Researcher: A protein surface that mixes greasy side chains with charged and polar groups poses a chemical problem: a binder must cover the former without stranding the latter, stripped of water and unpaired. Here that surface belongs to a helix-turn-helix transcriptional regulator from Blautia.

The target sequence is: MLSNPEFEYRGTVYPSLKVCCEELGINKSSVINRLYMLRKKTQPEANNDKILISVKEACELTGLSEKTMRSLMNENCFMVRIGRRTLIDKKKFQNWIDWQS

The starting minibinder, of 89 residues, is: SARMRMNQRIVLALAKEMGLKEQPANDLAYEFMQVAKANPGLSLEQAFSLAMRQFLREIGMTSESDIDDVVDDHLKVMPKVRARVEAAQ

Modeller: All the structures and binding outcomes we discuss are computed predictions, not laboratory measurements.

Researcher: The first round changes Lys21 to Glu in a binder loop. What happens?

Modeller: It is predicted to be neutral, so the start remains the running best. Either residue rests against target Asn33 and hydrogen-bonds to it through the backbone, which probably makes charge unimportant here.

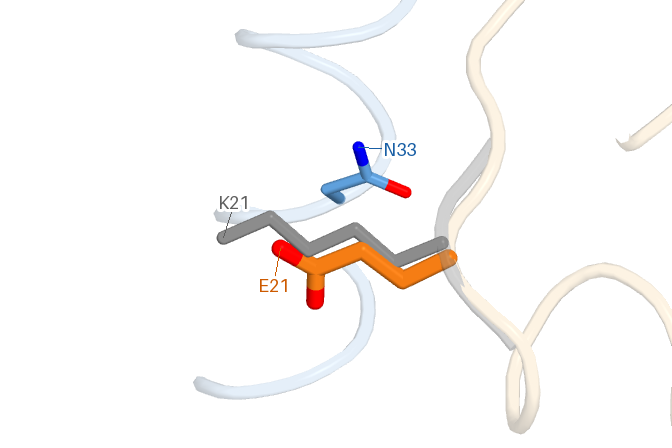
Lys21 to Glu beside target Asn33, with the old side chain gray, the new one orange and the target blue. Only one of the repeated predictions is pictured each time, with dashes for its possible hydrogen bonds; the description keeps to bonds found in a majority of the models.

Researcher: What about Gly19 to Asn in that loop, with Ile59 to Phe in helix 3?

Modeller: The pair ranks worse. Position 19 keeps its backbone bond to target Asn33. Ile59 nestles against target Ile32, Leu35 and Tyr36, whereas Phe meets Tyr36 and Arg39. Leaving the aliphatic patch may be the cost, though neither mutation is isolated.

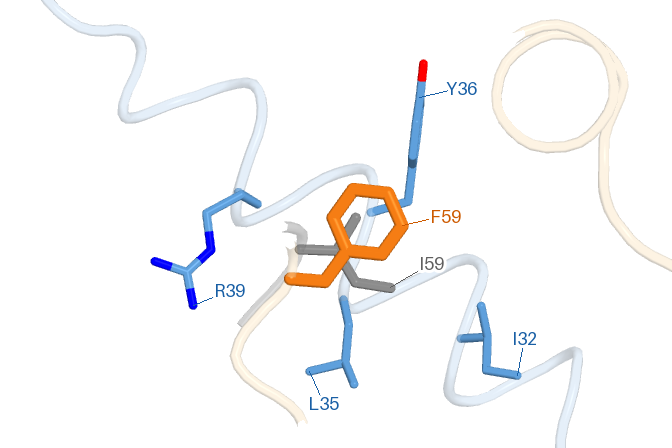
Ile59 to Phe, with target Ile32, Leu35, Tyr36 and Arg39.

Researcher: And Lys21 to Arg, Asn26 to His, Lys37 to Tyr and Glu58 to Lys?

Modeller: They rank about level with the start and are not kept. Positions 21 and 58 retain their backbone bonds. In helix 2, positions 26 and 37 let go of target Cys77 and Trp99 respectively, and the binder shifts. The contacts don't explain why this is tolerated.

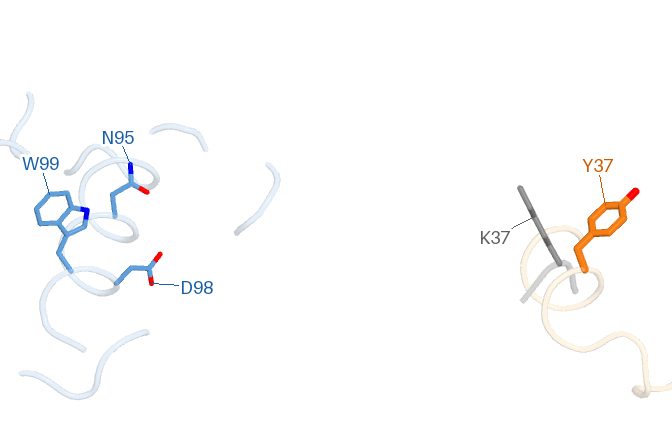
Lys37 to Tyr, with target Asn95, Asp98 and Trp99.

Researcher: How do Glu22 to Asp, Pro24 to Ile, Lys37 to Asn and Leu56 to Val fare?

Modeller: They underperform in silico. Ile24 adds contact with target Asn33, but Asp22 loses the salt bridge to target Arg81, Asn37 leaves target Trp99, and Val56 only grazes target Ile32. The shortened side chains may lack reach.

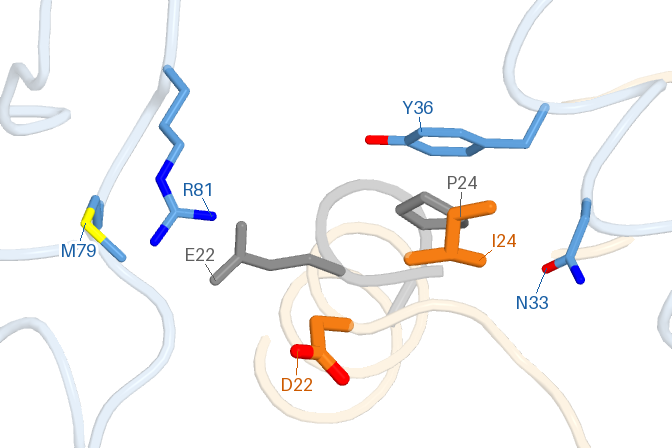
Pro24 to Ile and Glu22 to Asp, with target Asn33, Tyr36 and Arg81.

Researcher: What of Lys21 to Glu, Gln23 to Glu, Ala25 to Arg and His74 to Tyr?

Modeller: This set ranks better and becomes the running best. Tyr74, in helix 4, hydrogen-bonds to target Ser29, where His had no stable contact. Glu21 and Glu23 preserve contacts with target Asn33 and Tyr36, and Arg25 finds no lasting partner. Binder Phe55 also gains target Ile32. Tyrosine's far-reaching hydroxyl plausibly helps, but the credit belongs to the group.

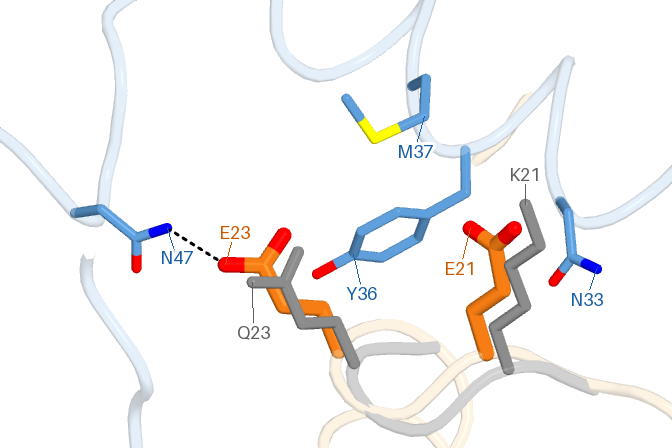
Gln23 to Glu and Lys21 to Glu, with target Asn33 and Tyr36.

Researcher: On that design, what does Asp66 to Gln do?

Modeller: It is predicted to be deleterious. This helix 4 position still touches target Leu17 but no longer hydrogen-bonds to its backbone. A short carboxylate probably suits that backbone better than a longer, neutral amide.

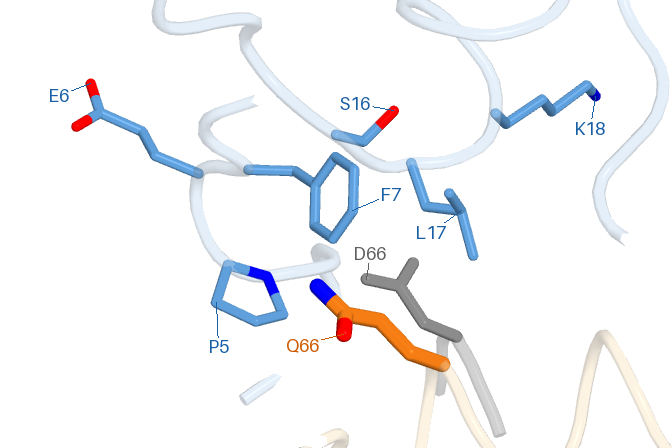
Asp66 to Gln, with target Ser16, Leu17 and Lys18.

Researcher: And Met18 to His, Glu22 to Leu, Asn26 to Phe and Leu56 to Tyr?

Modeller: That design is far less likely to bind, by the model. The original residues engage target Ser29, Arg81, Cys77 and Ile32 respectively, with Asn26 also bonding to the backbone of target Met79. The mutant cannot be placed reliably, so lost polar pairing and crowding are only guesses.

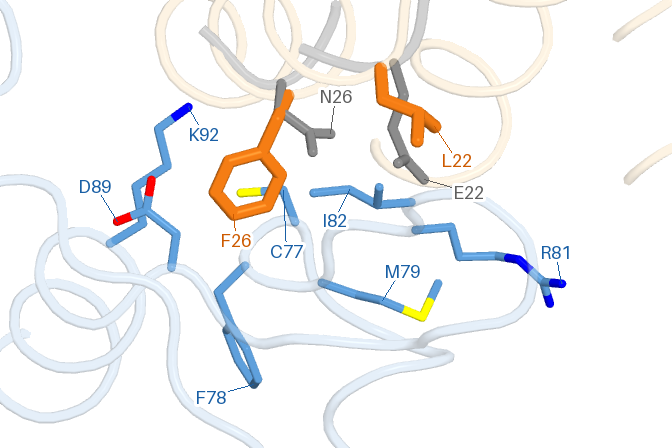
Asn26 to Phe and Glu22 to Leu, with target Cys77, Met79 and Arg81.

Researcher: What comes of Pro24 to Met with Ile59 to Trp?

Modeller: It underperforms the running best in silico. Met24 keeps target Tyr36 and adds Ile32, but Trp59 trades target Ile32 and Leu35 for Arg39 and Lys40. Binder Leu20 and Phe55 also lose target Ile32. As with Phe, an aromatic ring at 59 seems to fit the patch poorly.

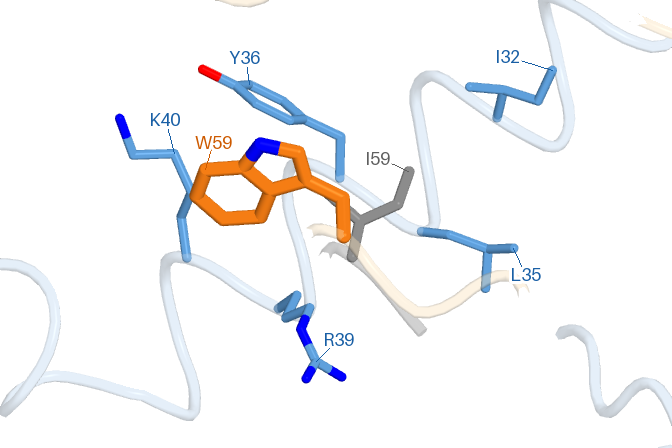
Ile59 to Trp, with target Ile32, Leu35, Tyr36, Arg39 and Lys40.

Researcher: How about Leu20 to Lys, Glu21 to Asp, Glu23 to His and Glu58 to Val?

Modeller: Together they rank worse. Leu20 lies against target Ser29 and Ile32, while Lys holds neither, perhaps because its charge prefers water. Asp21 and His23 stay beside target Asn33 and Tyr36, and Val58 touches target Arg39 without the former backbone bond. Binder Gly19 also loses its bond to target Asn33, so several causes are possible.

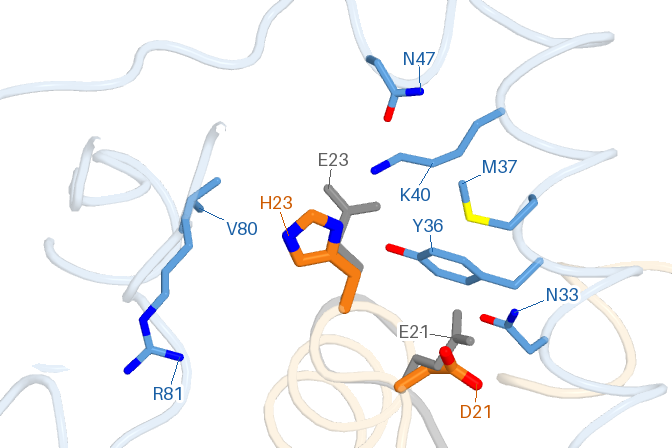
Glu23 to His and Glu21 to Asp, with target Asn33, Tyr36 and Lys40.

Researcher: Next come Glu21 to Leu, Glu22 to Asp, Glu58 to Lys and Asp66 to Phe.

Modeller: The combination is predicted to be deleterious. Positions 21 and 58 keep their backbone bonds, and this time Asp22 holds the bridge to target Arg81. Phe66 spreads over target Leu17, Lys28 and Val31 but cannot hydrogen-bond to the Leu17 backbone. That echoes Gln66, suggesting extra packing does not replace the bond.

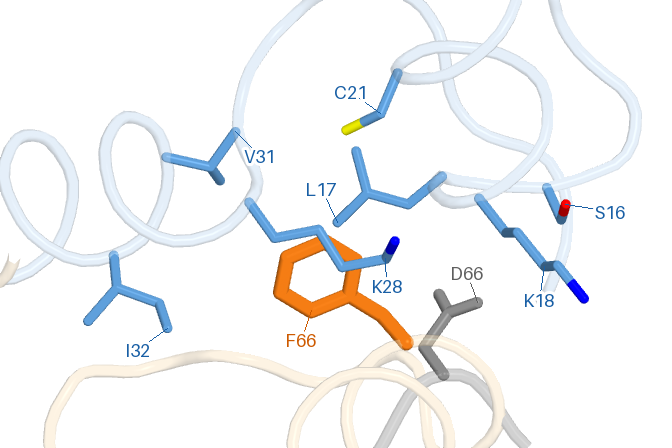
Asp66 to Phe, with target Leu17, Lys28 and Val31.

Researcher: And Glu58 to Thr alone?

Modeller: The ranking hardly moves, and Glu stays. This helix 3 residue bonds to target Arg39 through its backbone, which Thr supplies equally well.

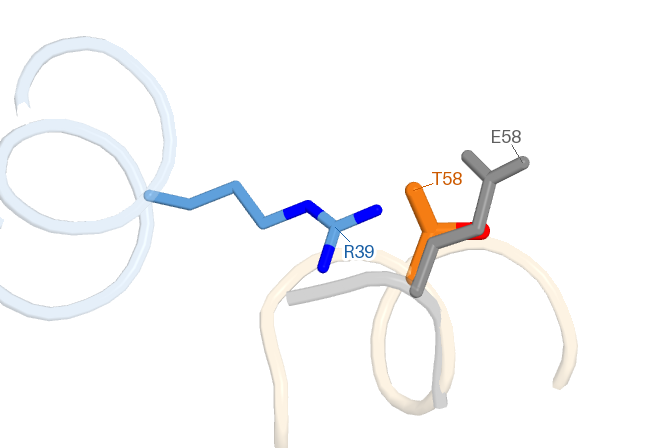
Glu58 to Thr, with target Arg39.

Researcher: In helix 1, what do Asn7 to Tyr and Gln8 to Met do?

Modeller: They are predicted to be beneficial, and both join the running best. Position 7 has no persistent contact either way. Met8 gives up Gln's hydrogen bond to target Asn76 but still leans on it. Binder Leu12 gains target Glu75, while binder Tyr30 and Met33 add contacts with target Asn95. The helices may seat better, though which mutation matters is unresolved.

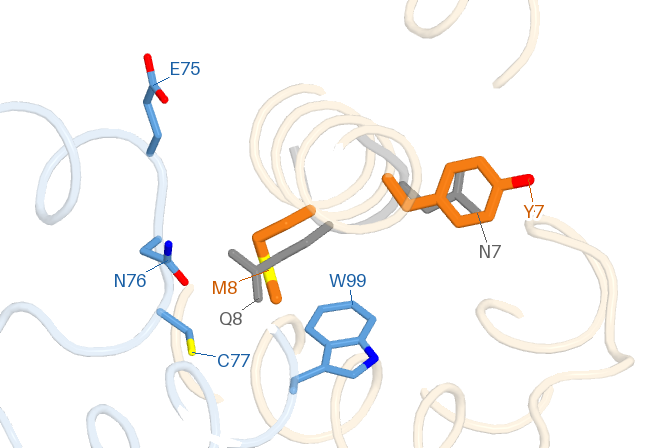
Gln8 to Met and Asn7 to Tyr, with target Glu75, Asn76, Cys77 and Trp99.

Researcher: What about Gly19 to Thr with Pro24 to Tyr?

Modeller: This round ranks worse. Thr19 adds a hydrogen bond to target Asn27, and Tyr24 extends beyond target Tyr36 to Asn33 and Met37. However, binder Glu23 leaves target Tyr36, and binder Lys37 loses a hydrogen bond to target Asn95. Glycine and proline may shape this turn in ways that added contacts cannot offset.

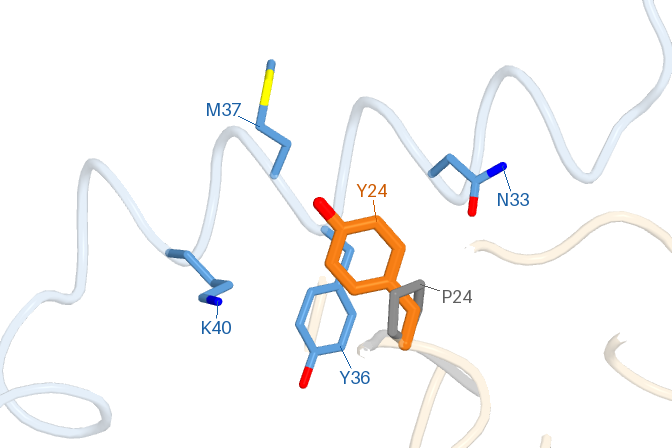
Pro24 to Tyr, with target Asn33, Tyr36 and Met37.

Researcher: How does Glu23 to Arg, in helix 2, compare?

Modeller: It is predicted to be neutral and is not adopted. Arg still rests on target Tyr36 but forfeits Glu's salt bridge to target Lys40. Binder Asp27 picks up that lysine, which may compensate.

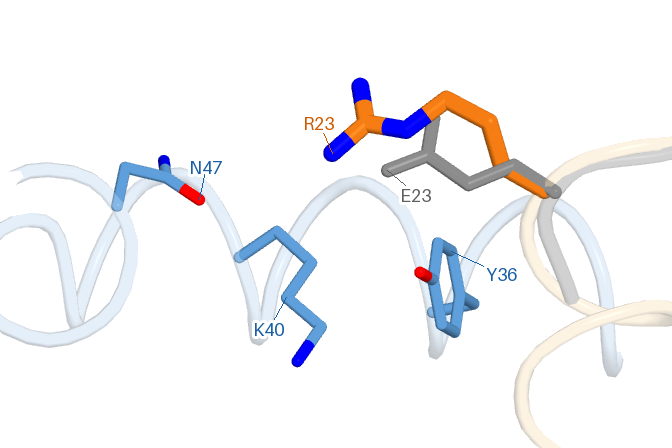
Glu23 to Arg, with target Tyr36 and Lys40.

Researcher: And Lys37 to Leu?

Modeller: It ranks far worse. Lys hydrogen-bonds to target Asn95 and lies against Trp99, while Leu holds neither. The binder shifts, and helix 1 loses contacts with target Glu75 and Trp99. Lysine's long chain and polar tip appear to anchor this design. Tyr37 is tolerated in the third round, but alongside other mutations and in a design lacking that hydrogen bond, so context probably matters.

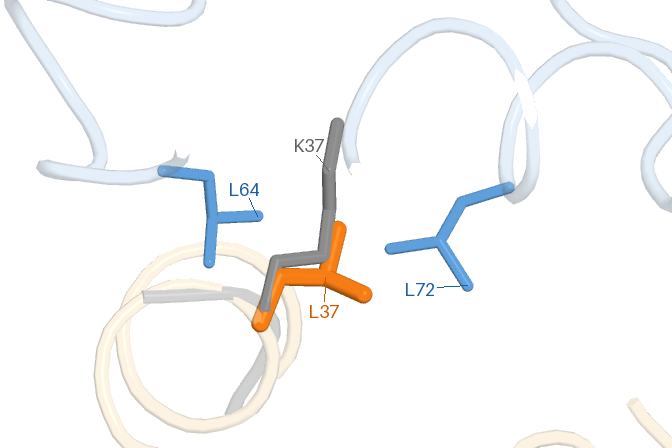
Lys37 to Leu, with the old binder overlaid on the new pose and target Leu64 and Leu72 drawn.

Researcher: What does Gln34 to Leu do?

Modeller: It outperforms the running best in silico and is kept. In helix 2, Gln only brushes target Asn95, whereas Leu settles against it. Closer packing and leucine's preference for helices are plausible reasons, even though binder Val70 loses target Lys28.

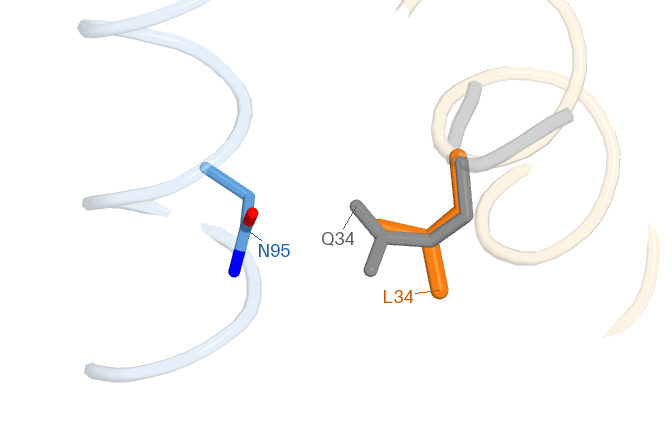
Gln34 to Leu, with target Asn95.

Researcher: Which design is best overall?

Modeller: That one, which ranks far better than the start and has a confidently predicted interface. It carries Asn7 to Tyr, Gln8 to Met, Lys21 to Glu, Gln23 to Glu, Ala25 to Arg, Gln34 to Leu and His74 to Tyr.

Its sequence is: SARMRMYMRIVLALAKEMGLEEEPRNDLAYEFMLVAKANPGLSLEQAFSLAMRQFLREIGMTSESDIDDVVDDYLKVMPKVRARVEAAQ

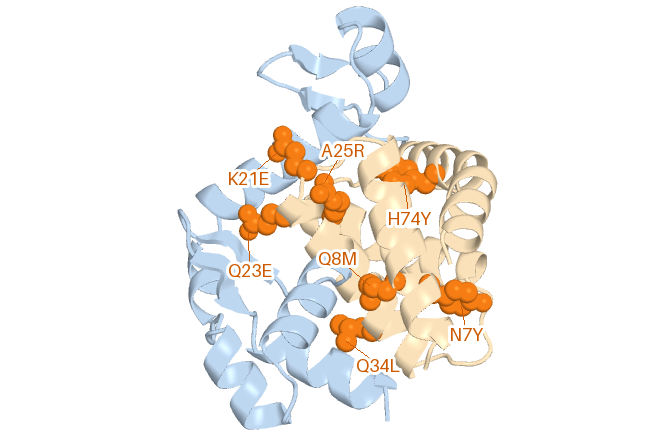
The final complex, with the target pale blue, the binder pale orange and side chains that differ from the start as orange spheres.

Researcher: So what does this target want from a binder?

Modeller: The predictions favor hydrophobic cover for target Ile32, Leu35 and Tyr36, supplied by binder Leu20, Phe55, Leu56, Ile59 and Val70. Around target Asn95 and Trp99, they favor binder Tyr30, Met33, Leu34 and the long, charged Lys37, which also pairs with target Asp98. Polar partners complete the interface: Asp66 for the backbone of target Leu17, Glu22 for target Arg81, Asn26 for the backbone of target Met79, and Tyr74 for target Ser29.

Binder positions 21, 23 and 58 tolerate changes of charge. The model disfavors Leu at 37 and losing Asp66's hydrogen bond. With less certainty, because those mutations come in groups, it also disfavors aromatics at 59, a charge at 20, and replacing Gly19 or Pro24.